Client: The target is a YpoC-like domain-containing protein from Bacillaceae.
Target sequence: MYGPFPAVKQFPSIAPDSFELMPAFLHEANYYHNKVVYQPWNKANFSECVKLVFDKWRQLKQEIQLFVKERDSNRLQQGLTIGVEYFLECLYWVNEKPVTFKNGLVDPSLEVKPFNLEDRLQFILKRLNGYHSFKQLDELYKELEKQFAIKLVRLKRSN
Starting minibinder sequence: MEEKFEKDLKKLEELLKKIAPENKKIKELLEKLKENFEKLKKTKDPKERYKIKDRMLRIQFKLYQQVNKYGSAEAIEAKAVLMRMGQEIPK

Backbone model:
Amino acid sequence: MYGPFPAVKQFPSIAPDSFELMPAFLHEANYYHNKVVYQPWNKANFSECVKLVFDKWRQLKQEIQLFVKERDSNRLQQGLTIGVEYFLECLYWVNEKPVTFKNGLVDPSLEVKPFNLEDRLQFILKRLNGYHSFKQLDELYKELEKQFAIKLVRLKRSN
Amino acid sequence: MEEKFEKDLKKLEELLKKIAPENKKIKELLEKLKENFEKLKKTKDPKERYKIKDRMLRIQFKLYQQVNKYGSAEAIEAKAVLMRMGQEIPK
Repeated sequence: MYGPFPAVKQFPSIAPDSFELMPAFLHEANYYHNKVVYQPWNKANFSECVKLVFDKWRQLKQEIQLFVKERDSNRLQQGLTIGVEYFLECLYWVNEKPVTFKNGLVDPSLEVKPFNLEDRLQFILKRLNGYHSFKQLDELYKELEKQFAIKLVRLKRSN
Repeated sequence: MEEKFEKDLKKLEELLKKIAPENKKIKELLEKLKENFEKLKKTKDPKERYKIKDRMLRIQFKLYQQVNKYGSAEAIEAKAVLMRMGQEIPK
């Protein structure tokens, strides 16, 4: 499969039997460099791709809960980092946009987003090895998934 | 374009020092990226420029893979900078 980057053979690991994923933002990287690629965020794809990322978060969350229980601060930090990255993918793809960091992590133009997202995300980023950051991130996911569902209902009514 | 890439390269270096100051592989990859950027600035032949750009993109992706082993706000930002830099390579 072609792209501006070589094929990725190594993935980050949270635990030996956990979550196997492509590096975050790989679709965007290929898109920005080679415009003839699969686009998870477009109108045809975003609904299913967002659902897939929410499923990946639910799987990752189970591992993070174990790291909290075991007091494994390093794995908790790695897990929450990946969790934030997938949240950013969900966030942008719900808005039918590729992830772009031209205007910071949260682009001001995003219409669909959790309440007070910027401040809440900053709280999480300051404590990527904290239980409270995990709980706050999970709330952001739940709120975004609710907004996603509302968007899908609205799209059906407009048709 | 050269100004944006050069600014982000400095930002990347600052972030990488915070993320993994003793990681020799990251340091090596960053130095190779700087070398290829300097070579690109001096190269006019389109075929050679393409080869240099391809090497720079491969180095940037290898840096991305290395950063991906770390968890921190700085690591997330470094990945964002690396993704942005892929668009900023001078034509």
The structures and the changes in binding discussed here are all computer predictions; none has been measured at the bench.
Step 1 is K79H, in the binder's fourth helix. What would you expect this mutation to do to the strength of binding, if anything?

Consultant: Probably weaken it, and by a large margin, so the starting design remains the incumbent. In that design the binder's K79 lies against the target's E85 and forms a salt bridge with it. H79 isn't placed reliably by the prediction, so there are no new contacts to read. The likely reason is charge: lysine is positive, while histidine is mostly neutral near physiological pH and so a poorer partner for glutamate.

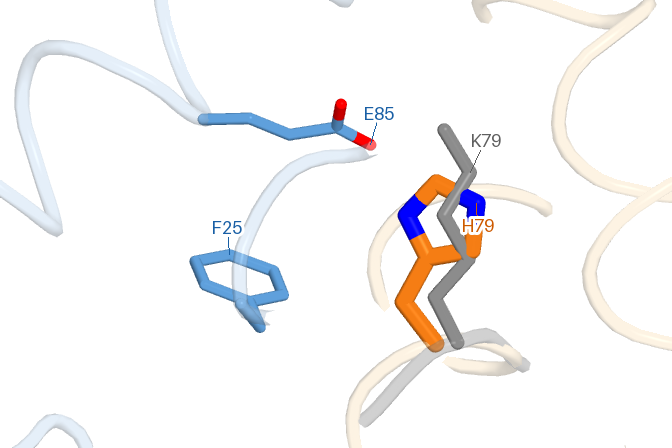
K79H laid onto the earlier design's pose, with the old side chain in gray, the new one in orange and the target's F25 and E85 in blue. Each close-up shows one of several predicted models, with close polar atoms joined by dashes; the text follows the consensus of the predictions, so the two can differ.

Client: Step 2 is Y64F/N68S, both in the binder's third helix. Does this pair improve the affinity of the binder for the target?

Consultant: Yes, predicted affinity improves greatly, and the double mutant becomes the incumbent. The side chain of Y64 hydrogen-bonds to the backbone of the target's A24. F64 gives that up and packs against the target's F25, L26 and A29 instead. N68 has only slight contact with P23 and E85, whereas S68 rests firmly on P23. The binder's F61 also gains contact with N30. My inference is that phenylalanine, without tyrosine's polar hydroxyl, suits this nonpolar patch better. The two mutations arrive together, though, so their shares can't be separated.

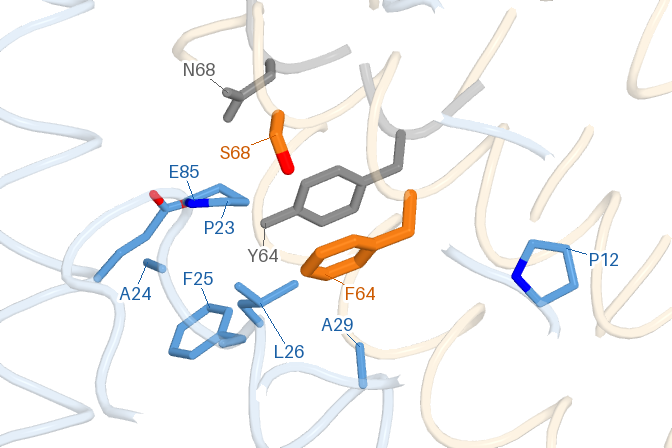
Y64F/N68S beside the target's P12, P23, A24, F25, L26, A29 and E85.

Client: Step 3 is G71A, in the loop between the binder's third and fourth helices. Is this variant worse at binding the target than the incumbent?

Consultant: No, it is predicted to be equivalent, and the incumbent stays. The backbone of G71 hydrogen-bonds to the target's Q77. A71 keeps that bond, and its methyl group adds contact with Q78 and T81. Elsewhere in the binder, F61 and F64 both lose L26, and the backbone of S72 loses its hydrogen bond to T81. Perhaps the gains and losses roughly cancel.

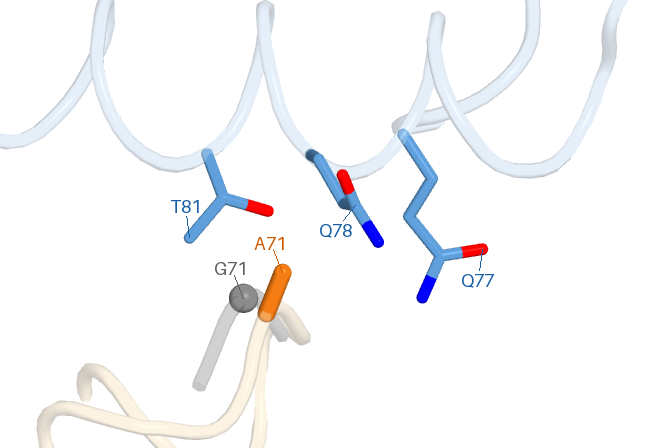
G71A beside the target's Q77, Q78 and T81.

Client: Step 4 is A80Q, in the fourth helix. What would you expect it to do to the strength of binding, if anything?

Consultant: Probably weaken it, so the incumbent is unchanged. The binder's A80 sits against the target's F101, and Q80 touches the same residue, so the contacts alone don't explain the drop. A plausible reason is that glutamine is larger and polar, which suits the space beside an aromatic ring less well than a small methyl group.

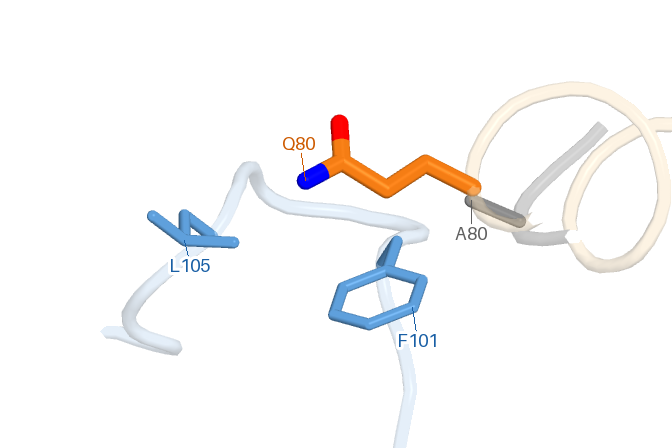
A80Q beside the target's F101 and L105.

Client: Step 5 is F61Q, in the third helix. Does it improve the affinity of this binder for the target?

Consultant: No, predicted affinity holds steady, and the incumbent stays. F61 packs against the target's F11, L26, A29 and N30. Q61 leaves most of that surface, but hydrogen-bonds to N30 and packs on H33. I infer that these polar contacts make up for the nonpolar ones given away.

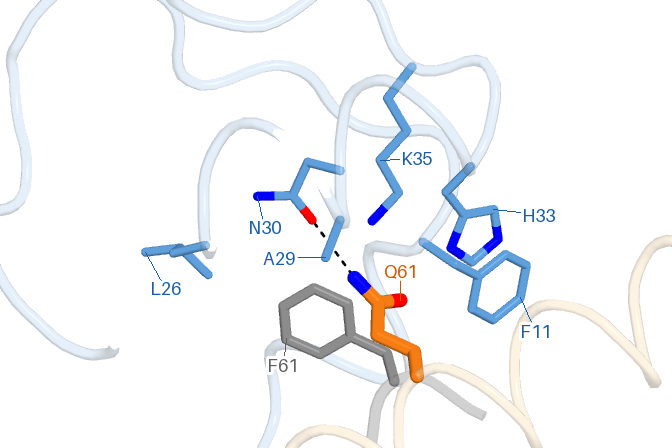
F61Q beside the target's F11, L26, A29, N30, H33 and K35.

Client: Step 6 is F61P/F64Y, again in the third helix. Is this variant worse at binding the target than the incumbent?

Consultant: Yes, it is predicted to be far worse, and it is not carried forward. P61 still meets the target's F11 and gains H33, but loses L26, A29 and N30. F64 packs on F25, L26 and A29, while Y64, the starting residue at that position, has only faint contact with A24 and F25. The binder's S68 also loses P23, though R84 gains K102. Both replacements cover less of the nonpolar surface, which probably costs binding. How much each contributes is unknown.

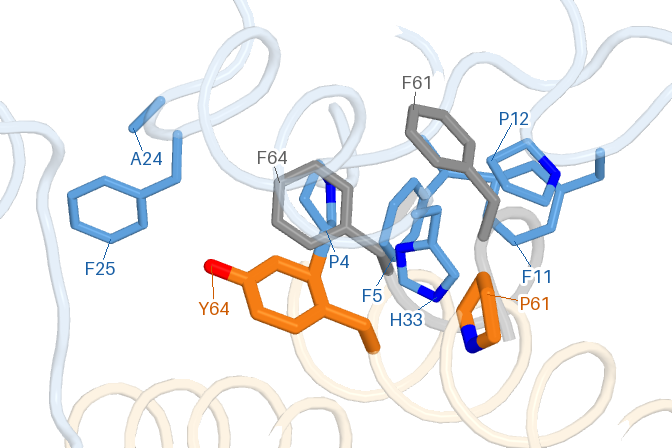
F61P/F64Y beside the target's P4, F5, F11, P12, A24, F25 and H33.

Client: Step 7 is F64L/A80R, one mutation in the third helix and one in the fourth. What would you expect the pair to do to the strength of binding, if anything?

Consultant: Probably weaken it, and severely, so the incumbent stands. In the incumbent, F64 covers the target's F25, L26 and A29, and A80 lies against F101. Neither L64 nor R80 is positioned with any certainty, so their contacts can't be compared. Arginine's bulk and charge beside F101 may be the problem, but leucine's lack of an aromatic ring could matter too, and the pair doesn't tell them apart.

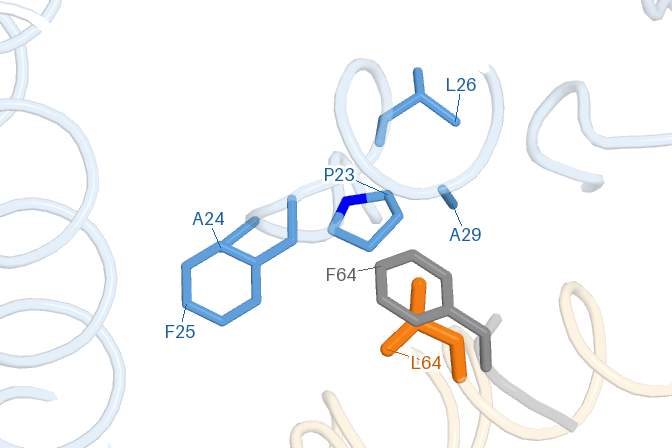
The F64L half of the pair, beside the target's P23, A24, F25, L26 and A29.

Client: Step 8 is S72A, in the loop before the fourth helix. Does it improve the affinity of this binder for the target?

Consultant: No, affinity is expected to be steady, and the incumbent stays. The backbone of S72 hydrogen-bonds to the target's T81, and the backbone of A72 does the same. Elsewhere, F61 loses N30 and S68 loses P23. Since the bond at this position comes from the backbone, the serine hydroxyl probably matters little.

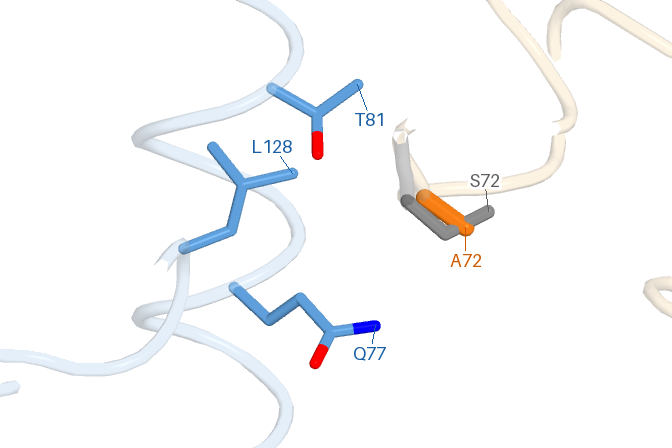
S72A beside the target's Q77, T81 and L128.

Client: Step 9 is M83I, in the fourth helix. Is this variant worse at binding the target than the incumbent?

Consultant: No, it is predicted to be better, and it becomes the incumbent. M83 packs on the target's F25, E28, Y32 and F101. I83 keeps all of these and adds A29 and T100. Other binder residues gain as well: F64 reaches P23, S68 reaches F11, and the side chain of K79 hydrogen-bonds to the backbone of A24. Isoleucine's compact, nonpolar side chain seems to suit this largely aromatic patch.

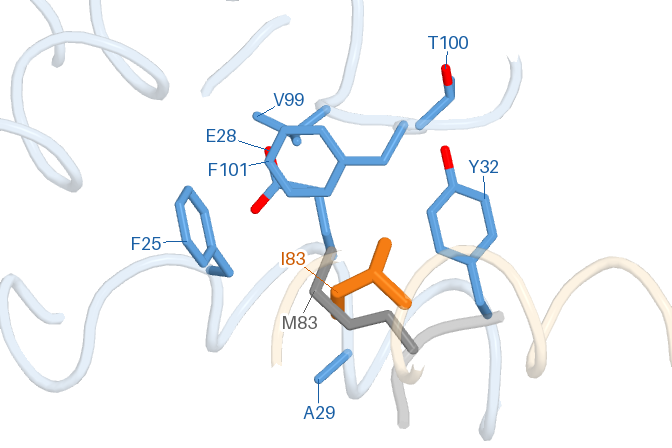
M83I beside the target's F25, E28, A29, Y32, V99, T100 and F101.

Client: Step 10 is F61M, in the third helix. What would you expect it to do to the strength of binding, if anything?

Consultant: Probably nothing, so the incumbent is kept. In this incumbent F61 packs on the target's L26, A29 and N30. M61 holds on to N30 and picks up H33, but leaves L26 and A29. The binder's K69 also gains contact with Y2. Methionine is nonpolar too, which may help it stand in. Since F61Q is also predicted to be neutral, the position doesn't seem to depend on an aromatic ring.

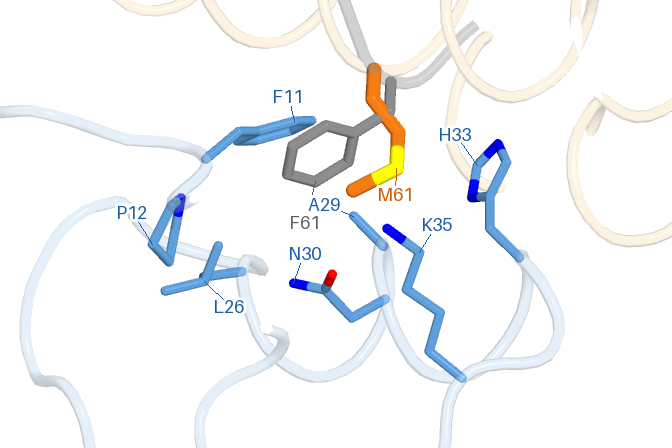
F61M beside the target's F11, P12, L26, A29, N30, H33 and K35.

Client: Step 11 is Y70W/I76R, the first in the loop and the second in the fourth helix. Does the pair improve the affinity of this binder for the target?

Consultant: No, predicted affinity drops sharply, and the incumbent stays. Y70 has only marginal contact with the target's T81, while I76 packs on T81, V84 and E85. The prediction settles on no clear position for W70 or R76. Arginine could in principle attract E85, so charge alone doesn't account for the loss. Its size and polarity next to V84 may, though the tryptophan can't be ruled out as a cause.

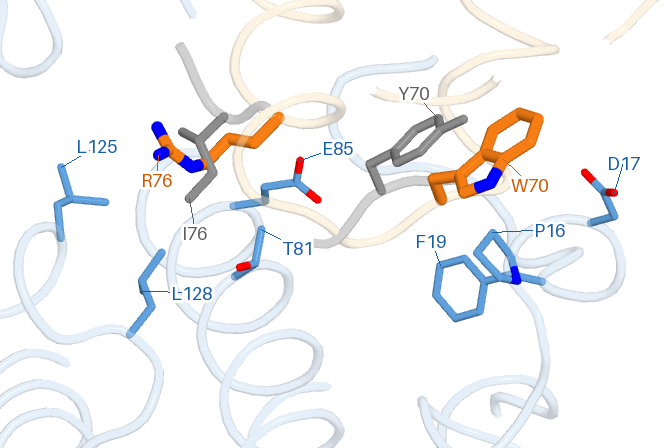
Y70W/I76R beside the target's P16, D17, F19, T81, E85, L125 and L128.

Client: Step 12 is K69I, near the end of the third helix. Is this variant worse at binding the target than the incumbent?

Consultant: No, it is predicted to be equivalent, and the incumbent stays. K69 only grazes the target's F11, whereas I69 packs on V8, one nonpolar side chain against another. At the same time, the binder's K79 loses its hydrogen bond to the backbone of A24 and its packing against E85. Those losses may offset the new contact.

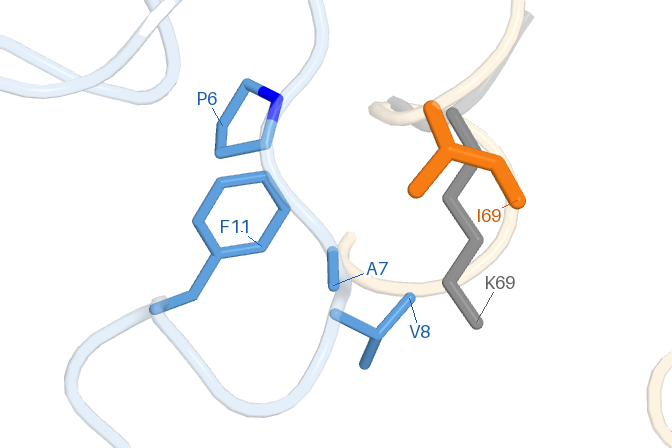
K69I beside the target's P6, A7, V8 and F11.

Client: Step 13 is A75K, in the fourth helix. What would you expect it to do to the strength of binding, if anything?

Consultant: Probably strengthen it, and the variant becomes the incumbent. A75 has no lasting contact with the target. K75 packs on the target's T81 and E85 and forms a salt bridge with E85. Elsewhere, F61 gains I14 and Q65 gains P12, while S68 loses F11 and the backbone of S72 loses its bond to T81. The attraction between lysine and glutamate is the likeliest reason for the gain.

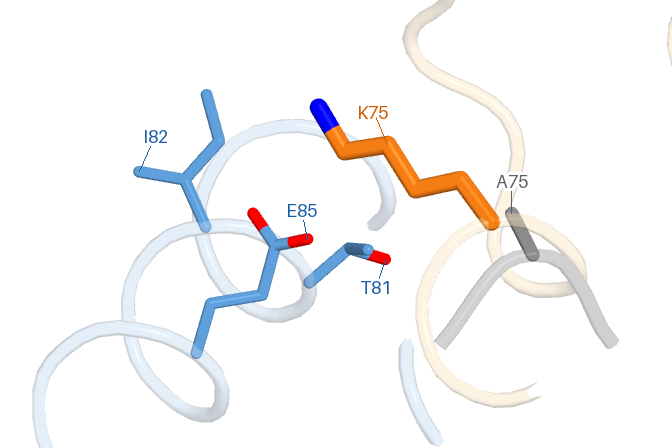
A75K beside the target's T81, I82 and E85.

Client: Step 14 is G71A/S72G, both in the loop. Does the pair improve the affinity of this binder for the target?

Consultant: No, affinity is predicted to be steady, and the incumbent stays. The backbone of G71 hydrogen-bonds to the backbone of the target's M1 and also to Q77. A71 packs on Q77 and Q78 instead. S72 makes little contact with Q77 and T81, while the backbone of G72 hydrogen-bonds to T81. Elsewhere, F61 gains L26, Q60 loses H33, and Q65 loses both its packing on P12 and its side-chain hydrogen bond to the backbone there. The loop appears to trade some contacts for others at no net gain.

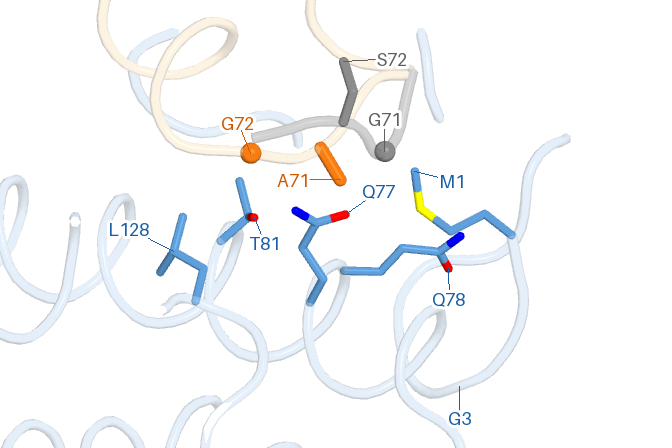
G71A/S72G beside the target's M1, G3, Q77, Q78, T81 and L128.

Client: Step 15 is A73K/I83L, both in the fourth helix. Is this variant worse at binding the target than the incumbent?

Consultant: No, it is predicted to be equivalent, and the incumbent stays. A73 lightly touches the target's Q77, T81 and L128, and K73 packs on Q77. I83 packs on F25, Y32, T100 and F101. L83 gives up T100 but adds E28 and A29. R84 loses its side-chain hydrogen bond to the backbone of F101, and Q87 loses T100. Leucine is as large and as nonpolar as isoleucine, which may be why little changes.

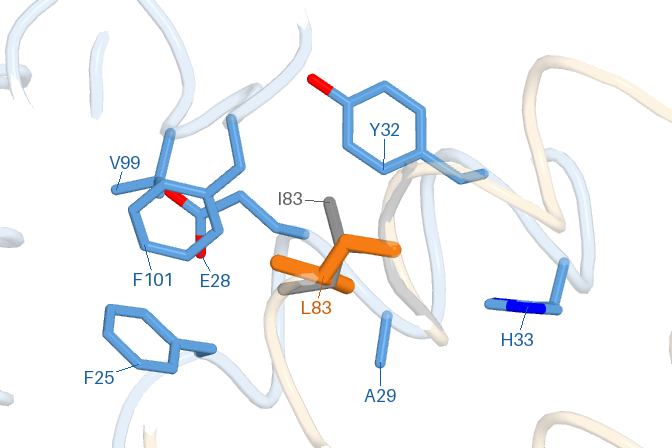
The I83L half of the pair, beside the target's F25, E28, A29, Y32, H33, V99 and F101.

Client: Step 16 is L57K, at the start of the third helix's contact with the target. What would you expect it to do to the strength of binding, if anything?

Consultant: Probably nothing, so the incumbent stays. L57 packs on the target's H33, and so does K57. Histidine is itself polar, so it may not need a nonpolar neighbour here.

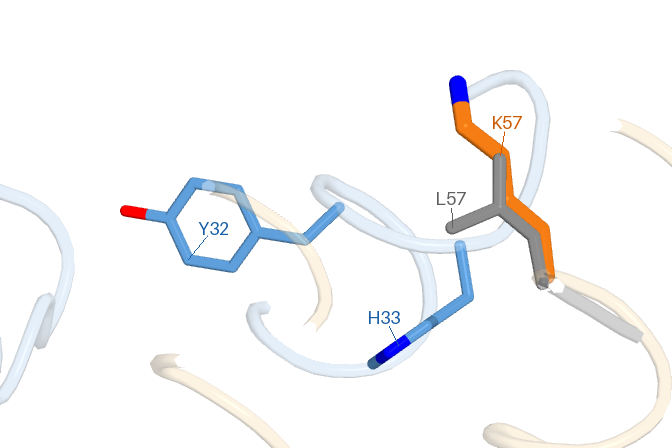
L57K beside the target's Y32 and H33.

Client: Which design is the best overall?

Consultant: The one that carries Y64F/N68S, M83I and A75K. It is predicted to bind far more strongly than the starting design.
Final sequence: MEEKFEKDLKKLEELLKKIAPENKKIKELLEKLKENFEKLKKTKDPKERYKIKDRMLRIQFKLFQQVSKYGSAEKIEAKAVLIRMGQEIPK

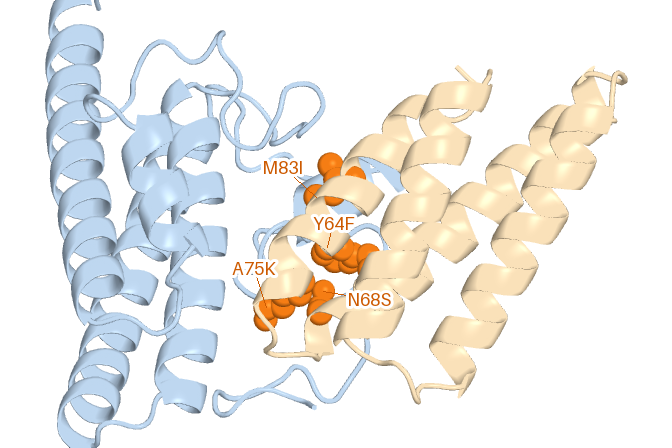
The whole final complex, with the target in pale blue, the binder in pale orange and the side chains that differ from the start as orange spheres.

Client: What does this target want from a binder?

Consultant: The predictions favor a nonpolar centre with positive charge beside it. At 64, phenylalanine facing the target's F25, L26 and A29 looks best; tyrosine and leucine both appear in much weaker variants, though each time with a second mutation. At 83, a medium-sized nonpolar side chain suits F25, Y32 and F101. Isoleucine is favored over methionine, and leucine looks comparable, though it is tried only alongside A73K.

Next to that centre, the target's E85 calls for lysine at 75 and 79. Gaining the first is predicted to help, and swapping the second for histidine to hurt badly. Position 80, against F101, should stay small: glutamine is predicted to weaken binding, and arginine appears only in a much weaker pair. Isoleucine at 76 is worth keeping, since the one variant that replaces it, with arginine, is far worse, although Y70W shares the blame.

Other positions are more forgiving. At 61, phenylalanine, glutamine and methionine come out level, while proline is a risk, seen only together with F64Y. Positions 57, 69, 71 and 72 accept the changes tried without clear gain or loss, so they offer room to adjust other properties. What to avoid, then, is bulk or polarity against F101, loss of positive charge near E85, and anything that uncovers F25, L26 and A29.